# A nanobody against a bacterial ASCH domain, mutation by mutation

A phenylalanine, flanked by two valines on a β-strand, is the landmark of this binding site, with acidic residues and arginines lying around it. The target is a bacterial ASCH domain-containing protein, or possibly one domain of it, and the binder is a 115-residue nanobody.

Target sequence: MQILHLTVKKKWFDMISSGEKTEEYREMKPYWRRRLDDLGTEYDAVKFRNGYRHDAPTVTVKLEGVFVGVGRKEWGAPNERVYILRLGEIYGASNKQAH

Starting nanobody: QVQLQESGGGLVQAGGSLRLSCAVSGITISDANMYWYRQAPGKQRELVAIINFVGKTKYADSAKGRFTISRDNTKNTVYLQMDNLKPEDTAVYYCNAELPRGSYWGQGTQVTVSS

Predicted complex (target, then binder):
């Protein structure tokens, strides 16, 4: 299983964890182009972190596909063409790393 | 109304070639991930080839080295060039377009490879 690791703000993390938000967005810049242009053939899941602390909560979600287009503003999409990660089944969640 | 229309199928001798086309109307394919699938009688539908929105490709093991997927966004059309065909390639071939919030399928085109 190949996992893409992303960090998101608490609002989006909570909505992804609940299953309410089923898309995540990234700007179409060189950094993301290098990572996402192949993603539909390379990654199986996304592991989302709520922050950069070593014990930040996480949730792992199936990656259904990578697309380009206009995202949903209510889910944090900028008003421009973006990468769209379509999210599926939630595999697991962690509120803290093990001690 | 979104339509995907496959064409180019038919009867061909083993070792021969066919070029399948998938003409799309009702949506623009430039941002779509495009797929070819096939289904032989009594078998599950299987993935044959993928070409994504930037033109990167991936093939099933059974197709590698013999089939080539391509796209022409100006004609809103996707192709599957099939070379060195074998009887086991006999199936109905389906075109599929995936967009963030839509999945569209054609009706299929029959490919029959005689020995």
């Amino acid at each position: 299983m190949q996992i893409l690791h992303l960090t998101v703000k608490k609002k989006w993390f909570d909505m992804i964890s609940s299953g309410e938000k089923t898309e995540e967005y990234r700007e179409m810049k060189p950094y993301w182009r290098r990572r996402l242009d192949d993603l539909g053939t390379e990654y199986d899941a996304v592991k989302f972190r709520n922050g950069y602390r070593h014990d930040a909560p996480t949730v792992t979600v199936k990656l259904e596909g990578v697309f380009v287009g206009v995202g949903r503003k209510e889910w944090g999409a900028p008003n421009e063409r973006v990468y769209i990660l379509r999210l599926g089944e939630i595999y697991g969640a962690s509120n803290k790393q093990a001690h | 109304q979104v339509q995907l229309q496959e064409s180019g199928g038919g009867l061909v001798q083993a070792g021969g070639s066919l070029r399948l086309s998938c003409a799309v109307s009702g949506i623009t394919i430039s941002d779509a991930n495009m797929y070819w699938y096939r289904q032989a009688p009594g078998k599950q539908r299987e993935l044959v080839a993928i070409i994504n929105f930037v033109g990167k490709t991936k093939y099933a093991d059974s197709a590698k080295g013999r089939f080539t997927i391509s796209r022409d966004n100006t004609k809103n059309t996707v192709y599957l060039q099939m070379d060195n065909l074998k009887p086991e390639d006999t199936a109905v071939y389906y075109c599929n377009a995936e967009l963030p919030r839509g999945s569209y399928w054609g009706q299929g085109t029959q490919v029959t490879v005689s020995s």

All structures and binding outcomes here are computed predictions, and none has been measured experimentally. Residues are numbered sequentially along each chain, without an antibody numbering scheme.

All three of the nanobody's binding loops, the CDRs, meet the target at the start. F53 in CDR2 and E98 and P100 in CDR3 touch the target's landmark phenylalanine, F67, while CDR1 reaches the neighbouring target valines, V66 and V68. Each mutant is made from and compared with the current lead, the best design so far, which is initially the starting nanobody.

## 1. R101->E

Reversing the charge at this CDR3 position has a strongly negative predicted effect. The arginine forms a salt bridge with target E23 and hydrogen-bonds to the backbone of target V70, despite lying near the like-charged target R72. With glutamate, the nanobody cannot be placed reliably, so its contacts are unknown. Repulsion from target E23 is a plausible cause.

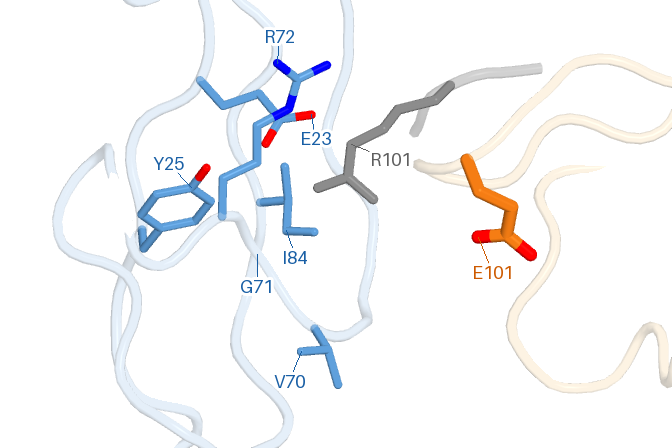
R101->E is shown with the old side chain in gray, the new one in orange and target residues, including E23, V70 and R72, in blue. Only one of the repeated predictions is pictured each time, with dashes for its possible hydrogen bonds; some don't hold up in repeat predictions, and the text doesn't count them.

## 2. L99->G

Removing this CDR3 side chain gives a poorer predicted binder. Leucine and glycine both make a backbone hydrogen bond to target R86, so the contacts do not explain the difference. Glycine may leave the loop too flexible.

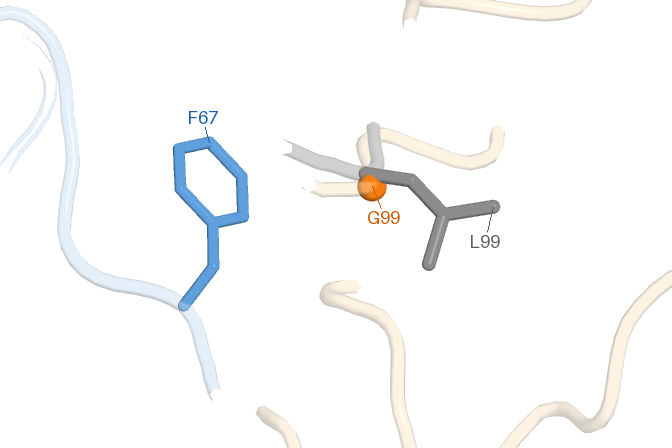
L99->G is shown near target F67.

## 3. F53->P

Proline at this CDR2 position is expected to reduce affinity. The phenylalanine rests against target V66, F67, V68 and Y83, of which proline reaches only V68. Elsewhere, binder K56 gains contact with target D37, and binder R101 loses its hydrogen bond to target V70. Proline's small ring probably covers too little of the hydrophobic patch.

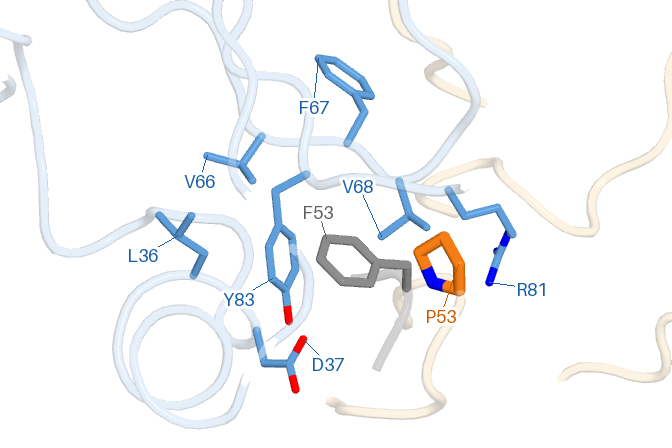
F53->P is shown with target V66, F67, V68 and Y83.

## 4. E98->I

This CDR3 mutation is predicted to be severely damaging. Isoleucine keeps the glutamate's contact with target F67 but cannot form its salt bridge with target R86. That suggests the charge pair matters, even beside an aromatic ring that might seem to invite a hydrophobic partner.

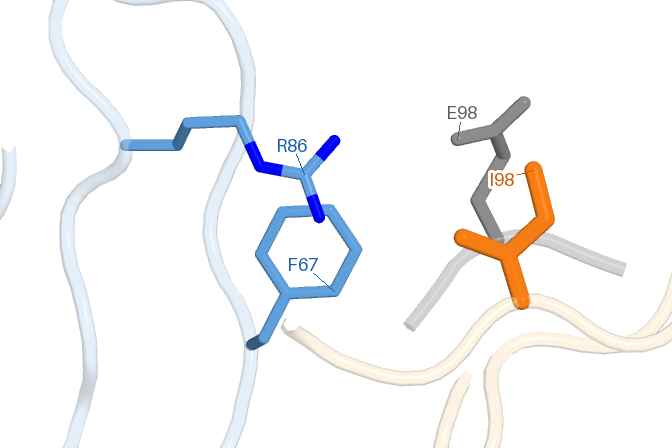
E98->I is shown beside target F67 and R86.

## 5. D31->S

In CDR1, exchanging aspartate for serine has a negative predicted effect. The aspartate lies against target V68 and forms a salt bridge with target R81, whereas serine only grazes these two and target F67. A smaller, neutral side chain seems a weak substitute for the carboxylate.

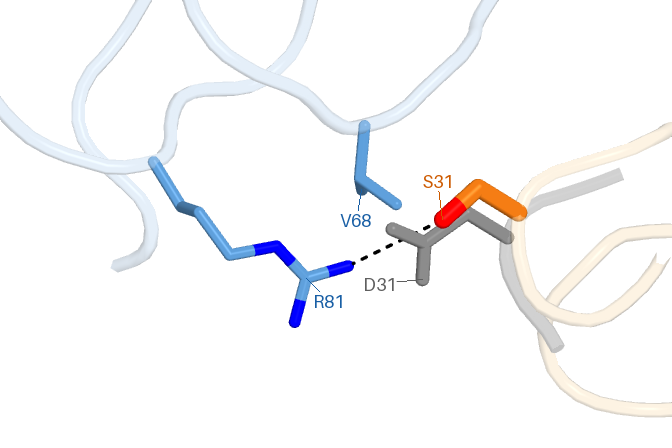
D31->S is shown with target V68 and R81.

## 6. F53->Y

Adding a hydroxyl to this CDR2 ring is predicted to be advantageous. Tyrosine keeps the contacts with target F67, V68 and Y83, though not V66 in this model. It also leans on target D37 and hydrogen-bonds to that residue and to the backbone of target L36. The likely benefit is that one side chain serves both the hydrophobic patch and its polar border. This mutant becomes the current lead.

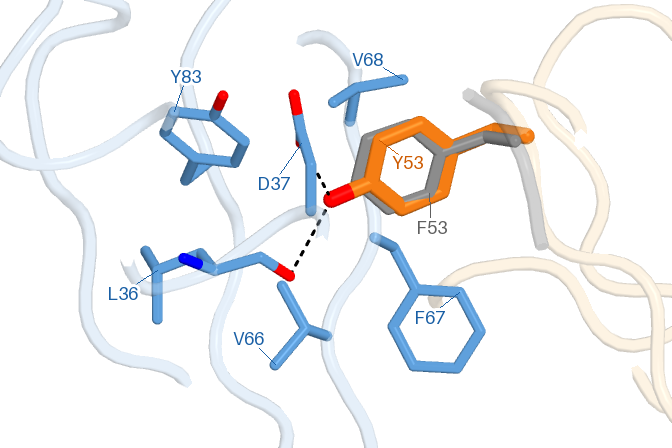
F53->Y is shown among target L36, D37, F67, V68 and Y83.

## 7. K56->S

Serine at this CDR2 position is expected to enhance affinity. The lysine pairs with target D38 in the starting design, but in the current lead it only rests against target L39. Serine preserves that contact and adds a hydrogen bond to the L39 backbone, so a short polar group probably fits this loop better. The current lead now carries both F53->Y and K56->S.

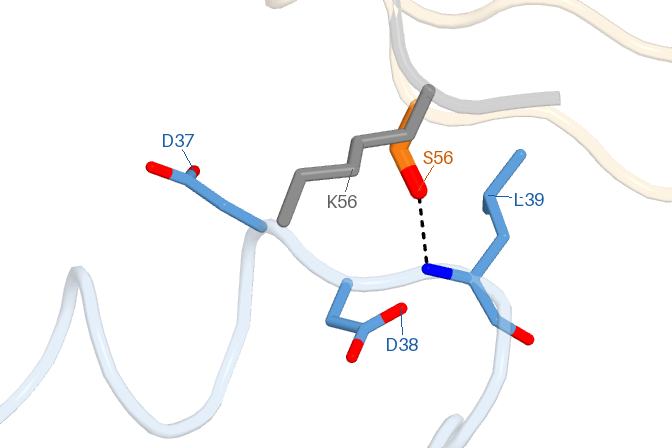
K56->S is shown alongside target D37, D38 and L39.

## 8. N52->R

This CDR2 mutant is a much poorer predicted binder. Like asparagine, arginine touches target L39 and hydrogen-bonds to the backbone of target D37, and it adds a bond to the backbone of target L36. However, binder I50 loses its contact with target L39, and binder S56 loses its hydrogen bond there. The larger side chain appears to gain its extra bond at its neighbours' expense.

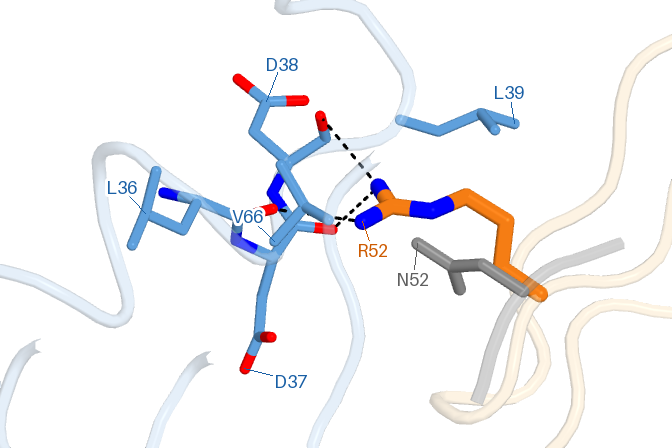
N52->R is shown with target L36, D37 and L39.

## 9. P100->L

Leucine at this CDR3 position is predicted to be tolerated, with essentially no change. It reproduces the proline's contacts with target F67 and I84 and its backbone hydrogen bond to target R86. Binder N33 and Y53 lose touch with target F67, and binder L99 loses its bond to target R86, without evident net cost. The current lead keeps proline.

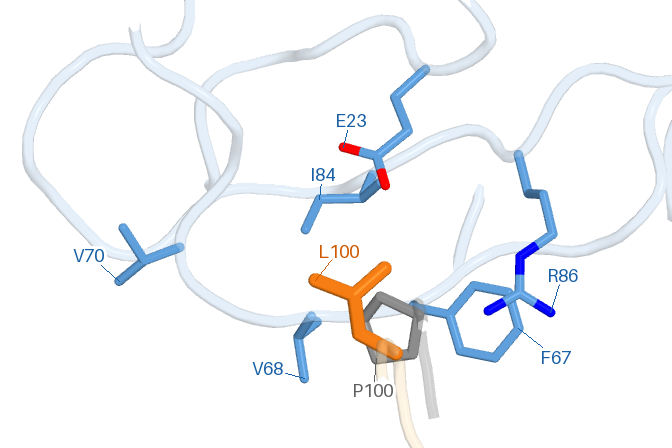
P100->L is shown with target F67, I84 and R86.

## 10. V54->K

The predicted effect of lysine at this CDR2 position is negative. Both side chains lie against target D37, but lysine forms no salt bridge with it. Binder S56 even gains a hydrogen bond to target D38, so the contacts leave the decline unexplained. Placing a positive charge near an acid does not guarantee a useful pair.

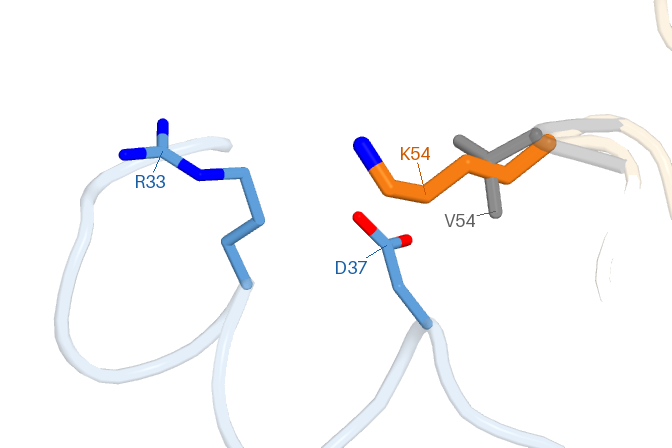
V54->K is shown near target R33 and D37.

## 11. E98->L

Leucine at this CDR3 position is expected to reduce affinity sharply. It touches target E64, F67 and R86, but the salt bridge to R86 is gone and the nanobody shifts. Binder Y35, N52 and Y53 find new contacts, while binder D31 loses target V68 and R81, and binder I50 loses target L39. Removing one charge pair may thus unsettle other loops.

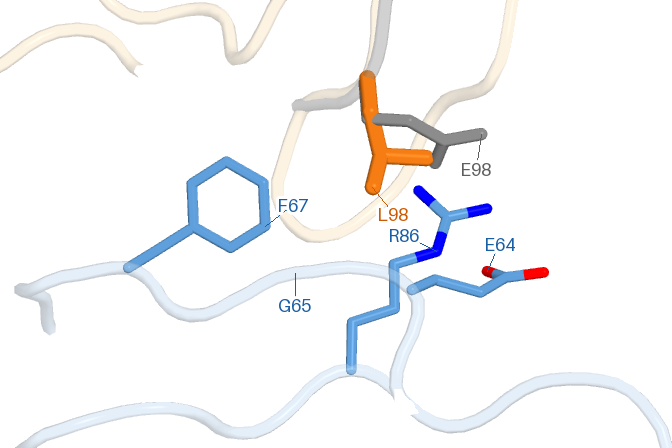
E98->L is shown with target E64, F67 and R86, with the old binder laid onto the new pose.

## 12. K58->I

This CDR2 mutation is predicted to be highly damaging. In the current lead, the lysine lies against target L39 and forms a salt bridge with target E42. Isoleucine touches only target T41, and binder Y53 loses a contact it has here with target V66. Lysine probably suits the spot by offering both a hydrocarbon stem and a charged tip.

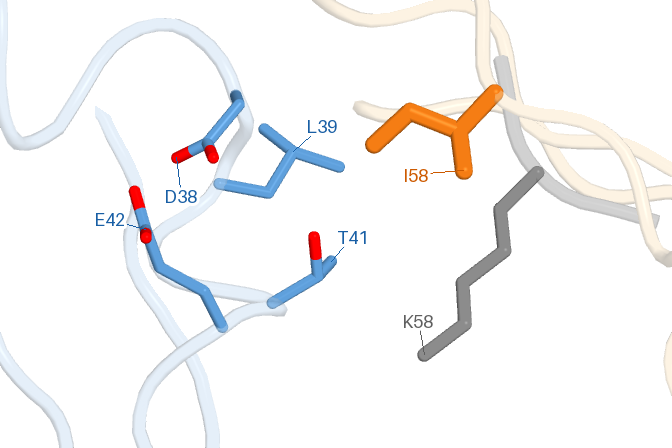
K58->I is shown beside target L39, T41 and E42.

## 13. E98->W

Tryptophan here in CDR3 makes a far poorer predicted binder. Its rings meet target F67 and R86, but the nanobody moves and binder L99 loses its backbone hydrogen bond to target R86. Isoleucine, leucine and tryptophan all keep contact with target F67, so their shared loss of the salt bridge is the simplest explanation.

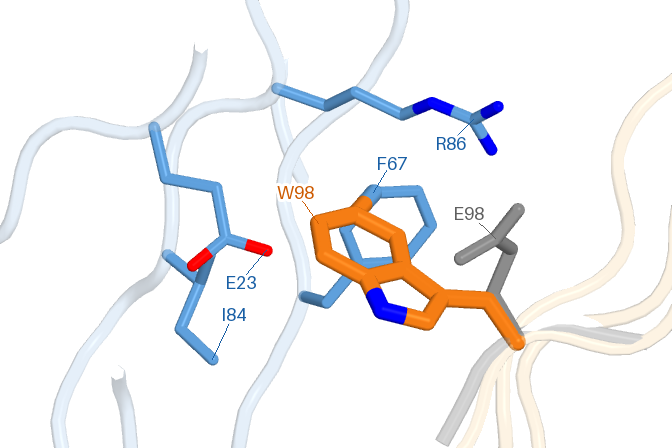
E98->W is shown with target F67, I84 and R86, with the old binder overlaid on the new pose.

## 14. D31->F

An aromatic ring at this CDR1 position has a large negative predicted effect. No reliable binding arrangement emerges, so there are no new contacts to inspect. Like serine, phenylalanine lacks the charge to pair with target R81, and its bulk may also be hard to fit beside target V68.

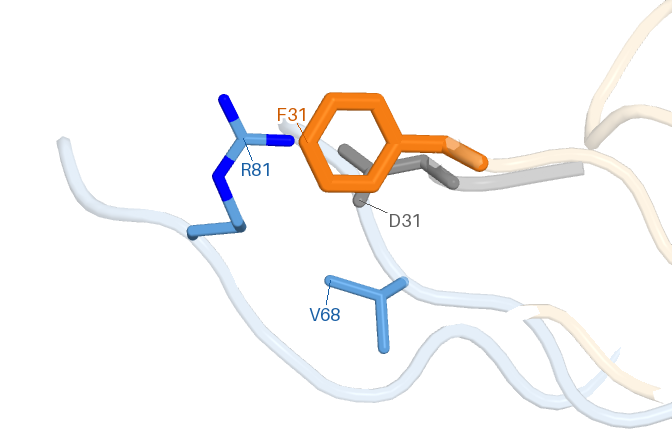
D31->F is shown near target V68 and R81.

## 15. V54->T

Threonine at this CDR2 position is expected to reduce affinity. As with lysine, contact with target D37 persists and binder S56 gains a hydrogen bond to target D38. The contacts again offer no explanation, although both results fit a preference for a nonpolar side chain.

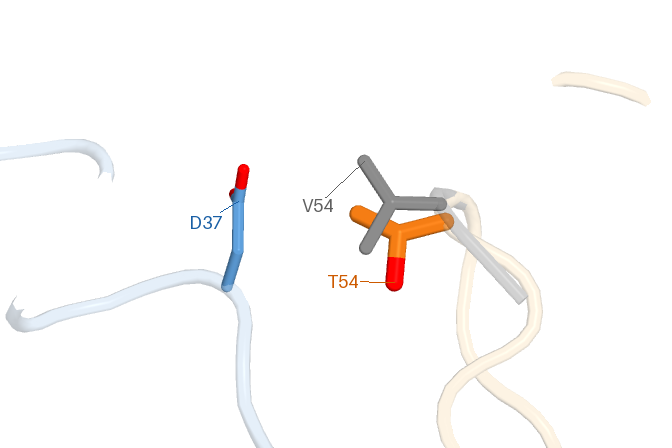
V54->T is shown next to target D37.

## 16. R101->Y

The predicted effect of this CDR3 mutation is neutral. Tyrosine trades the salt bridge with target E23 for a hydrogen bond and lies against target E23 and R72. The bond to target V70 disappears, as do the contacts of binder N33 and E98 with target F67 and of binder Y53 with target V66. Relief of repulsion from target R72 may offset these losses. The current lead retains arginine.

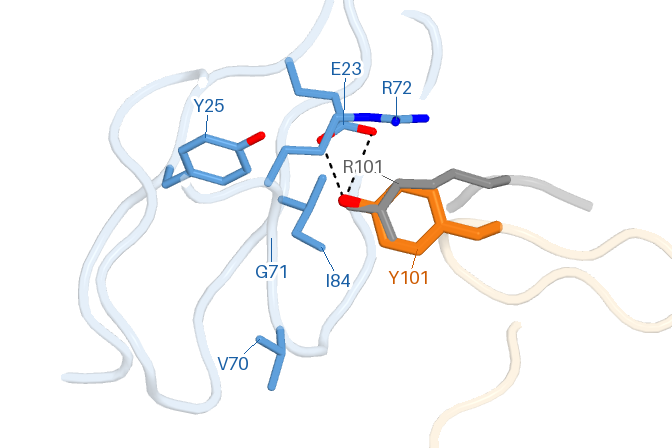
R101->Y is shown with target E23, V70 and R72.

## 17. R101->K

Lysine at the same position gives a poorer predicted binder. It keeps the arginine's charge but makes no lasting contact with the target, and binder N33 loses touch with target F67. Taken with glutamate and tyrosine, this suggests that engaging target E23 matters more than simply being positive.

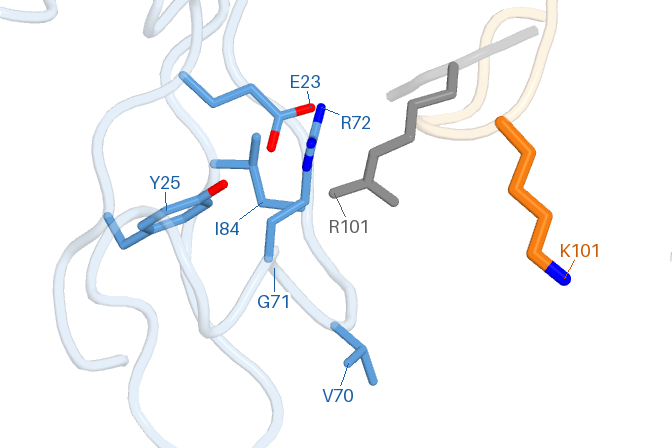
R101->K is shown near target E23, V70 and R72.

## 18. N33->H

Histidine at this CDR1 position is predicted to be very damaging. It keeps the asparagine's hydrogen bond to the backbone of target V66 and its contact with target F67, and also reaches target L39. Yet binder Y53 loses target V66 and F67, and binder E98 loses target F67. The ring may crowd its neighbours off the patch.

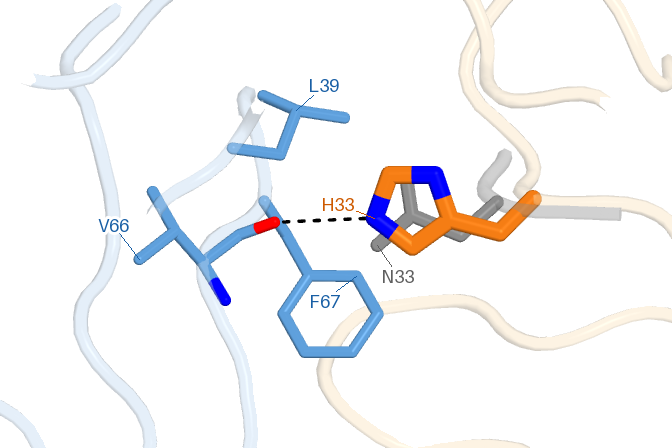
N33->H is shown among target L39, V66 and F67.

## 19. N52->H

This CDR2 mutation is expected to reduce affinity greatly. The nanobody shifts, leaving histidine against target R72 in place of the asparagine's partners, target D37 and L39. Binder D31, I50 and Y53 lose contact with target V68, L39 and Y83, respectively. As with arginine, there seems to be too little room for a larger residue.

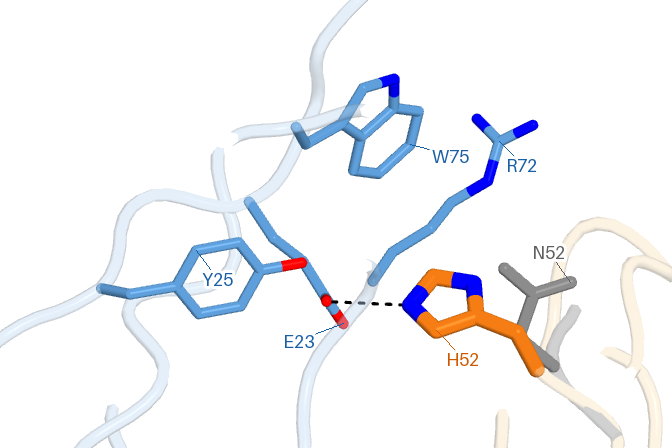
N52->H is shown with target E23, Y25, R72 and W75, with the old binder superimposed on the new pose.

## What this target wants from a binder

The best design overall carries F53->Y and K56->S. It is a far better predicted binder than the starting nanobody, and its interface is modelled with confidence.

Final nanobody: QVQLQESGGGLVQAGGSLRLSCAVSGITISDANMYWYRQAPGKQRELVAIINYVGSTKYADSAKGRFTISRDNTKNTVYLQMDNLKPEDTAVYYCNAELPRGSYWGQGTQVTVSS

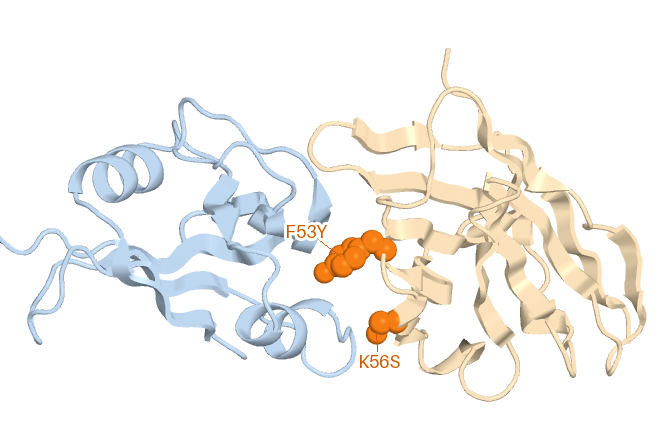
The whole final complex is shown with the target in pale blue, the binder in pale orange and the side chains changed by F53->Y and K56->S as orange spheres.

The predictions favor an aromatic ring at binder position 53 over target V66, F67, V68 and Y83, preferably tyrosine, which also hydrogen-bonds to target D37. At binder position 100, either proline or leucine covers target F67 and I84. Compact polar residues are favored where the binder meets the target backbone: binder N33, N52 and S56 bond to target V66, D37 and L39, respectively. Binder I50 adds a hydrophobic contact with target L39.

Around these, the predictions favor three salt bridges: binder D31 with target R81, binder K58 with target E42, and binder E98 with target R86. Binder position 101 does best with a side chain that engages target E23, either arginine or tyrosine.

In the binder, the predictions argue against uncharged replacements at 31, 58 and 98, larger residues at 33 and 52, proline at 53, lysine or threonine in place of V54, glycine in place of L99, and glutamate or lysine at 101.